# Nanobody variants against a Pseudomonas aeruginosa LysR family transcriptional regulator

Target sequence: MKTLGFSDDFDLYISVALTGSFSETGRVFEMPASSVMRRINNLEEKLETRLINRSTKKLVLTETGALFLKHARKISENINQARNEIKEHTSSAVGINLANK

Starting nanobody, numbered sequentially along the chain: QVQLQESGGGLVQPGGSLRLSCAASGRIPSDYISSWFRQAPGKEREFVAVASGSGRDKFYADSVQGRFTVSRDDAKNTVYLQMNSLKPEDTAVYYCAIRQDVWSLDGDRYWGQGTQVTVSS

The two are predicted to dock like this:
Amino acid sequence: MKTLGFSDDFDLYISVALTGSFSETGRVFEMPASSVMRRINNLEEKLETRLINRSTKKLVLTETGALFLKHARKISENINQARNEIKEHTSSAVGINLANK
Amino acid sequence: QVQLQESGGGLVQPGGSLRLSCAASGRIPSDYISSWFRQAPGKEREFVAVASGSGRDKFYADSVQGRFTVSRDDAKNTVYLQMNSLKPEDTAVYYCAIRQDVWSLDGDRYWGQGTQVTVSS
């Protein structure tokens, strides 16, 4: 994938997988369930495969959906780790000399 | 069969804190997904939070984001909901639920009986 928008919805996808529900994910991300579904559809279009089987009463991951979830979790974790390291570095760089000297 | 028992509810003043517990017993898979829901009188049950089996992936409803935190103690087979900065709108019966693996086709939820939380002056 070469588009910049590809990774924007990884947390959305992870949430759908964990909740099993578009509407519950909608409450996480402050959007209607229909918007969650549309963004997942767009993600599937970009990946050229189905990630979630919608033909049952419950949302179920396809085999490729489970594979993609494994990778999406790792990428999301790395993004969060990167943010935390930057915040820790910035806090250390700013705060020490103002307190006493 | 998995049995769930919530505890830790009660009466608390606005701005206060409570920690709810959800003890699981029976045959418990090691990689279950835990969730919290709540239901206020006259309203539908609403989603509060979900956490993956490892606890690394956590998601919260926007109404509780930044105030509530999920955690778990695998040695005790217990899931927790730490609730801070409580508001009257948080008054509800709180339910824990466990769903088998995210990969499972038959990921039915097991529900606890609920614990009452009342936030009032």

All structures and effects reported here were computed rather than measured.

## CDR3 side chains

The first variant carried R109E in the binder's CDR3, where the arginine had formed a salt bridge with target E24 and a hydrogen bond to the backbone of target T19. Predicted recognition of the target was far poorer than for the starting design, which remained the baseline. No reliable pose emerged. Glutamate cannot donate that hydrogen bond and was probably repelled by E24.

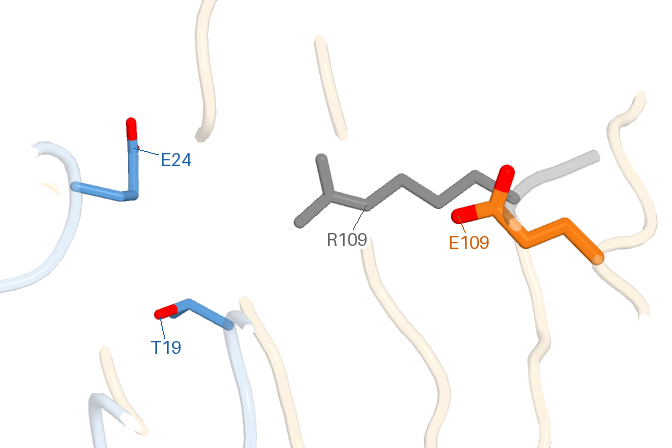
R109E near target T19 and E24, with the old side chain in gray, the new one in orange and target residues in blue. Throughout, dashed lines are the polar contacts of just the one model drawn; a bond that most other predictions lack is treated as absent in the text.

The binder was next changed by L105F, at a leucine that lay against target V60. What followed for modeled binding was impairment, and the pose became uncertain. The larger, rigid ring may have fitted this hydrophobic site less well.

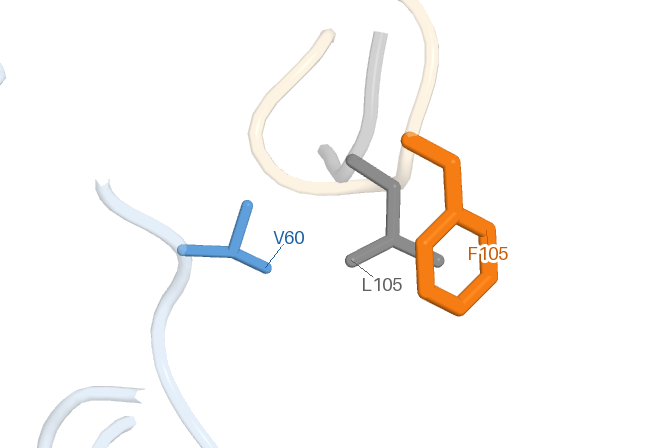
L105F near target V60, overlaid on the earlier design's pose.

D108N replaced a binder aspartate that paired with target K58. Predicted engagement of the target waned sharply, leaving no dependable pose. Because asparagine is similar in size but neutral, the lost charge was the likely cause in this baseline.

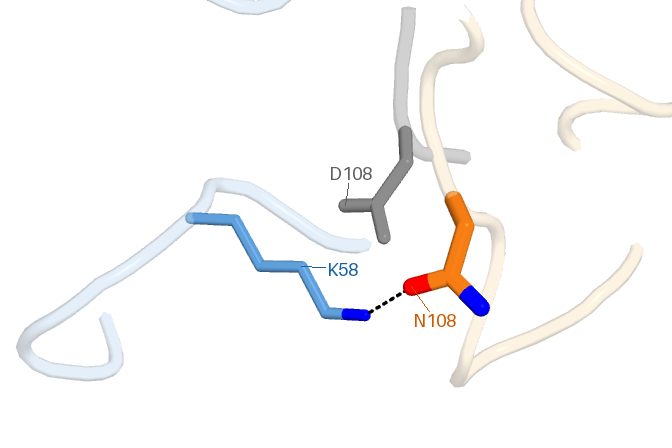
D108N beside target K58.

## CDR2 and CDR3 around the target helices

R56K, D57E and R99Y were modeled together. Binder R56 and D57 had formed salt bridges with target E77 and R73, respectively, D57 also touched target I14, and binder R99 hydrogen-bonded to the backbone of target A17 and L18. The combination appeared to impair predicted binding severely, and the complex could not be placed with confidence. Both CDR2 charges were conserved, so altered reach or the loss of R99 may have mattered, but the effects were inseparable.

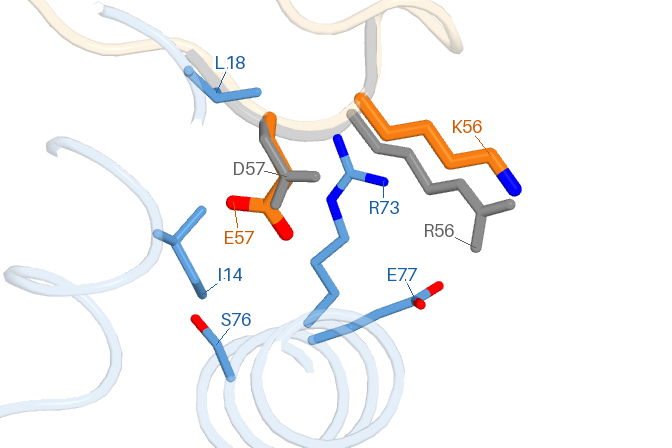
D57E and R56K near target I14, R73 and E77, overlaid on the earlier design's pose.

Another variant combined R56G, R99A and L105N, replacing the binder side chains that met target E77, the A17 and L18 backbone, and V60. Computed recognition was much poorer, with no trustworthy pose. The variant gave up hydrogen-bond donors, added loop flexibility and made a hydrophobic position polar, any of which could have contributed.

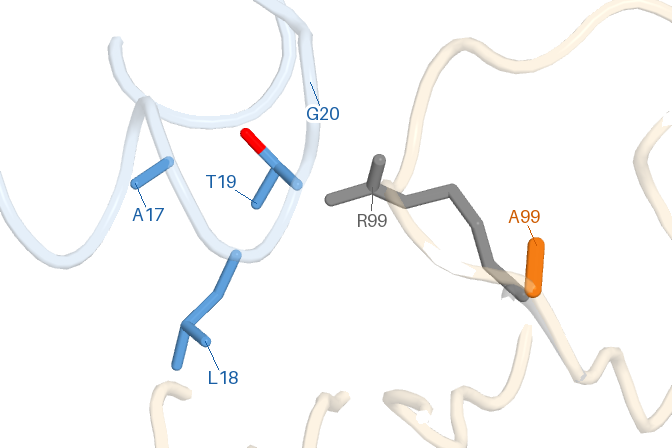
R99A near target A17 to G20, overlaid on the earlier design's pose.

The binder was then changed by V50L, D57N and R109Y. V50 had rested on target L18 and T19, while D57 and R109 paired with target R73 and E24. A large impairment of predicted binding followed, and the pose was unresolved. Removing two salt bridges at once was a plausible cause, although crowding by the leucine could not be excluded.

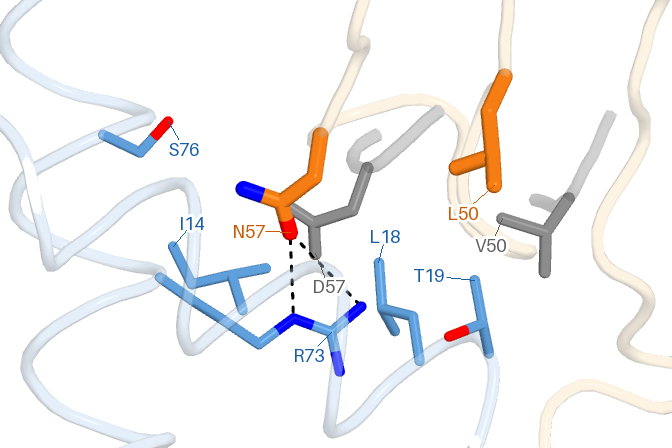
D57N and V50L near target I14, L18, T19 and R73.

F59W enlarged the binder's CDR2 phenylalanine, which nestled among target D11, I14, S15, L18, V28 and F29. Modeled engagement fell steeply, and no convincing pose remained. The indole was probably too large for a site enclosed by so many neighbors.

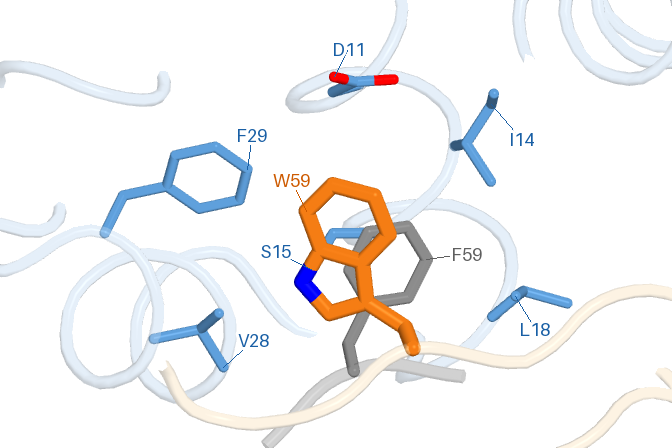
F59W among target D11, I14, S15, L18, V28 and F29.

L105I exchanged the binder leucine on target V60 for its isomer. It appeared to impair predicted binding greatly and left the placement in doubt. Since phenylalanine had also fared poorly, the position seemed to need leucine's shape as well as its hydrophobicity. Branching next to the backbone may have disturbed the loop.

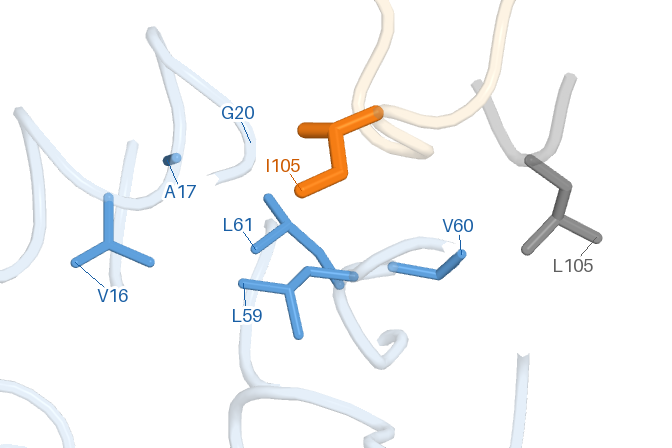
L105I near target A17, L59, V60 and L61, overlaid on the earlier design's pose.

V50P, F59Y and V102P altered binder residues that contacted, in turn, target L18 and T19, the pocket between target I14 and F29, and target A17 and L69. Predicted recognition was far poorer, without a credible pose. The prolines could have distorted the backbone, or the tyrosine hydroxyl could have lacked room in the pocket.

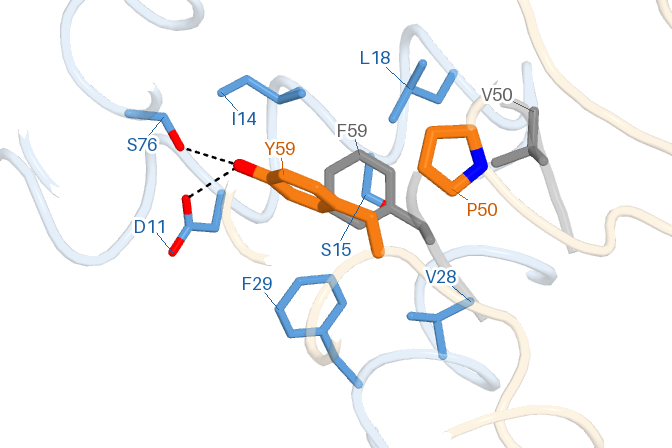
F59Y and V50P near target I14, L18, V28 and F29.

The single mutation F59L put a smaller side chain at the binder position facing that pocket. The computed result was a severe impairment, again with an uncertain pose. Together with F59W, this suggested a site closely matched to a phenyl ring, which leucine would underfill.

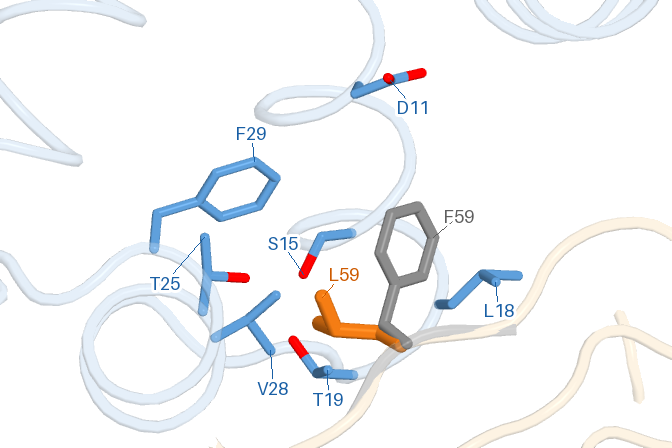
F59L near target L18, V28 and F29, overlaid on the earlier design's pose.

## The CDR2 turn and the target strand

R56I replaced the binder arginine that both leaned on target E77 and formed a salt bridge with it. Predicted engagement intensified, and this variant became the baseline. I56 still touched E77. Binder L105 gained contact with target L61, while binder D57 stopped packing against target R73 but kept their salt bridge. The E77 charge pair was evidently dispensable, perhaps because exposed salt bridges contribute little, although the contacts did not fully explain the gain.

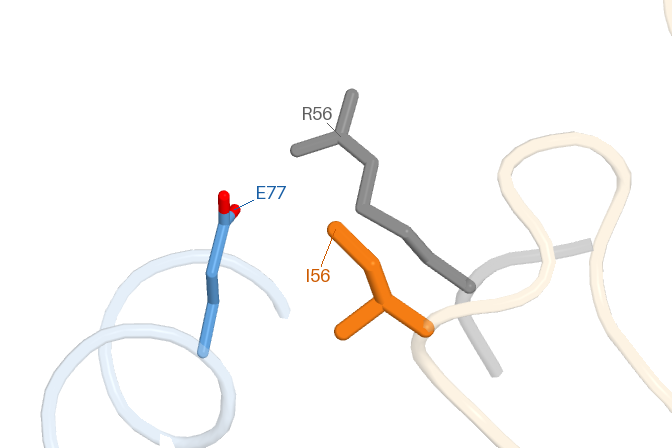
R56I beside target E77.

D106N was modeled on the new baseline, where the binder aspartate lay against target K58. It appeared to impair predicted binding heavily, and no secure pose was obtained. As with D108N, the loss of negative charge near that lysine may have been responsible.

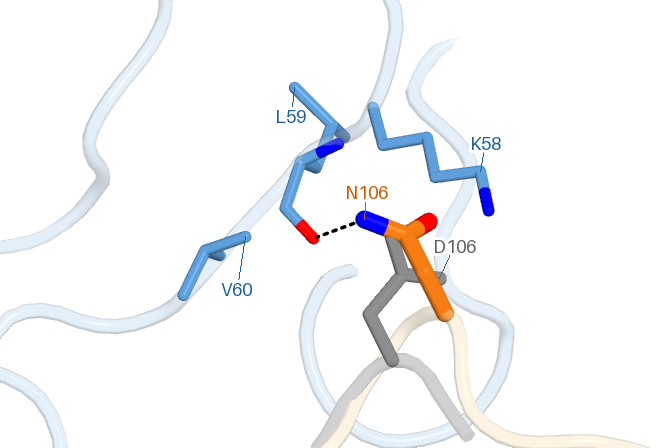
D106N near target K58, L59 and V60.

S104E changed a CDR3 serine that had no consistent contact with the target. Predicted recognition was better, and the mutation joined R56I in the baseline. E104 lay against target K58. Binder W103 formed a backbone-to-backbone hydrogen bond with target L61 and gained packing on L61 and E63, while binder L105 lost contact with target V60 and binder D108 lost its salt bridge to K58. The added acid may have helped the loop settle along the target strand in a way that no longer needed that particular bridge.

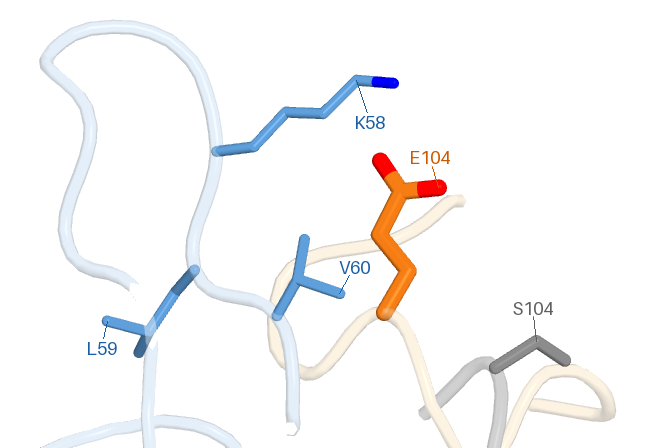
S104E near target K58, L59 and V60, with the old binder overlaid on the new pose.

## Helix contacts and neighboring loop positions

The binder was changed by D57N alone, at the aspartate that touched target I14 and paired with target R73. What followed in the prediction was a large impairment and an indeterminate pose. With size nearly conserved, this pointed to the R73 salt bridge as important, unlike the neighboring one to E77.

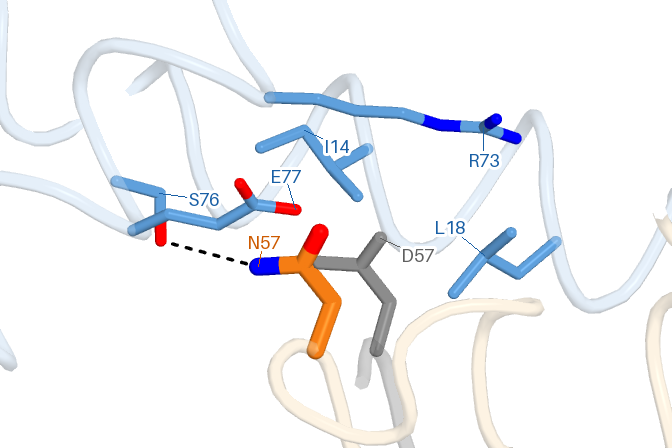
D57N near target I14 and R73.

V50N, S52D and F59V replaced binder residues that all touched target L18, with V50 also on target T19 and F59 in its pocket. Computed engagement waned drastically, and no pose could be trusted. Polar groups beside L18 and an underfilled pocket were both plausible causes, but neither was isolated.

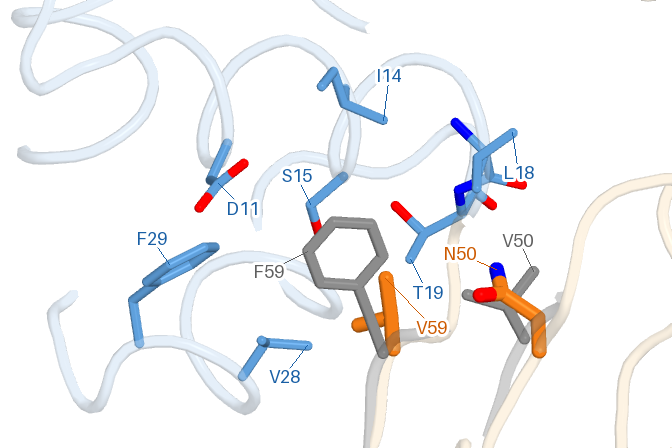
F59V and V50N near target L18, T19, V28 and F29, overlaid on the earlier design's pose.

R99D was modeled at the binder arginine that hydrogen-bonded to the backbone of target A17 and L18. It appeared to impair predicted binding profoundly, leaving the arrangement of the chains unclear. Aspartate is shorter and cannot donate to backbone carbonyls. The tyrosine and alanine in the earlier combinations also lacked arginine's charged donor group, consistent with a need for it here.

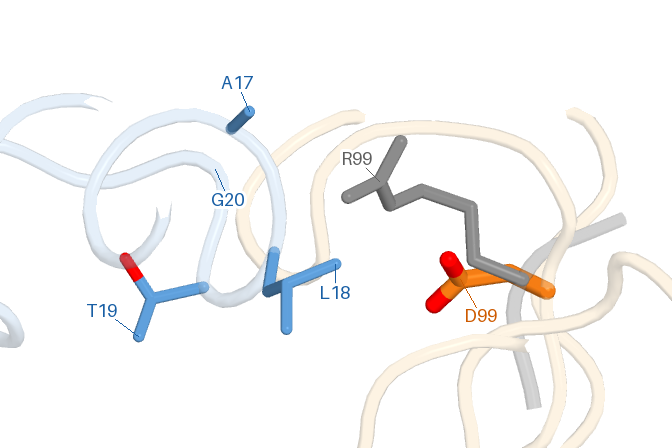
R99D near target A17 to G20, overlaid on the earlier design's pose.

G55M, K58T and W103E were introduced together. Binder G55 and K58 had no lasting target contacts, whereas W103 bonded to the backbone of target L61 and packed on L61, E63 and A66. Predicted recognition was better, and all three mutations entered the baseline. M55 and T58 also stayed clear of the target, and E103 kept its predecessor's contacts except for E63. Binder V102 regained contact with target A17 and L69, and binder D106 gained a backbone-to-backbone hydrogen bond with target L59. CDR3 may have paired more closely with the strand, but no single mutation could be credited.

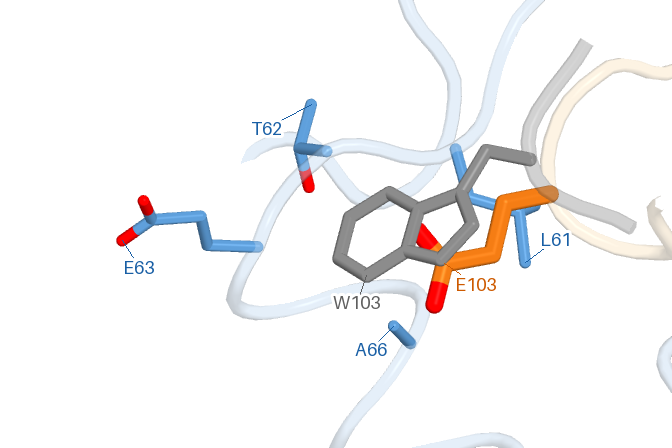
W103E near target L61, E63 and A66.

The binder was changed by Q100L, at a CDR3 glutamine without persistent target contacts. There was essentially no net effect on predicted binding, and the baseline was retained. L100 did not engage the target either, which probably explained the tolerance. A salt bridge appeared between binder D31 and target R73 without evident benefit.

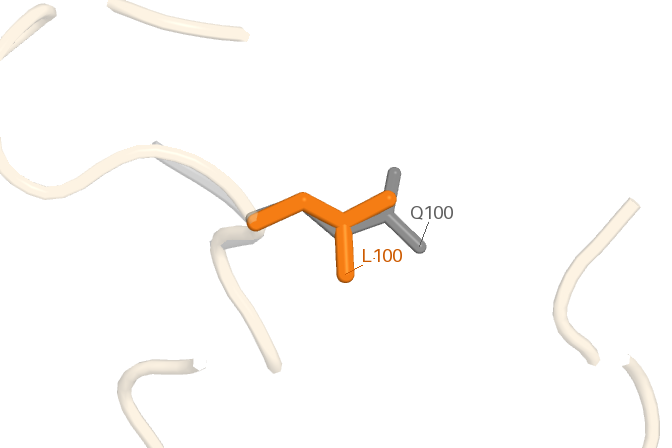
Q100L, with no target residue close enough to be drawn.

## The final design and the target's preferences

The best design carried G55M, R56I, K58T, W103E and S104E. It was predicted to bind far better than the starting nanobody, with a confidently modeled interface.

Final sequence: QVQLQESGGGLVQPGGSLRLSCAASGRIPSDYISSWFRQAPGKEREFVAVASGSMIDTFYADSVQGRFTVSRDDAKNTVYLQMNSLKPEDTAVYYCAIRQDVEELDGDRYWGQGTQVTVSS

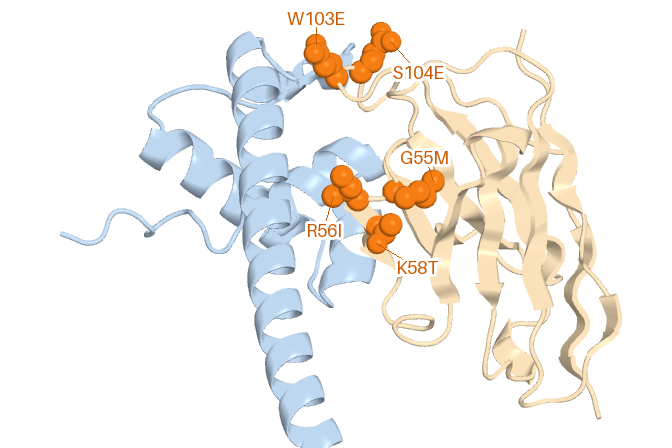
The final complex, with the target in pale blue, the binder in pale orange and side chains that differ from the start as orange spheres.

On the target helices, the predictions favored phenylalanine at binder position 59, filling the pocket lined by target I14, L18, V28 and F29. Binder I33, V50 and S52 also surrounded L18, and framework F37 and F47 covered target E24, though none of these was tested singly. The favored polar anchors were binder D57 against target R73, R99 against the backbone of target A17 and L18, and R109 against target T19 and E24.

Along the target strand, the predictions favored an acidic CDR3, including E104 and D106 near target K58 and V60, with backbone hydrogen bonds to target L59 and L61. Leucine was preferred at binder position 105, where it ultimately bonded to the L59 backbone and packed on target A17, G20, I52 and L59 to L61. Binder position 56 needed no positive charge, 103 needed no aromatic ring in the combination tested, and 100 tolerated leucine.

The changes to avoid, according to the predictions, were resizing binder F59, reshaping L105, reversing the charge of R99 or R109, and neutralizing D57, D106 or, at least before S104E, D108.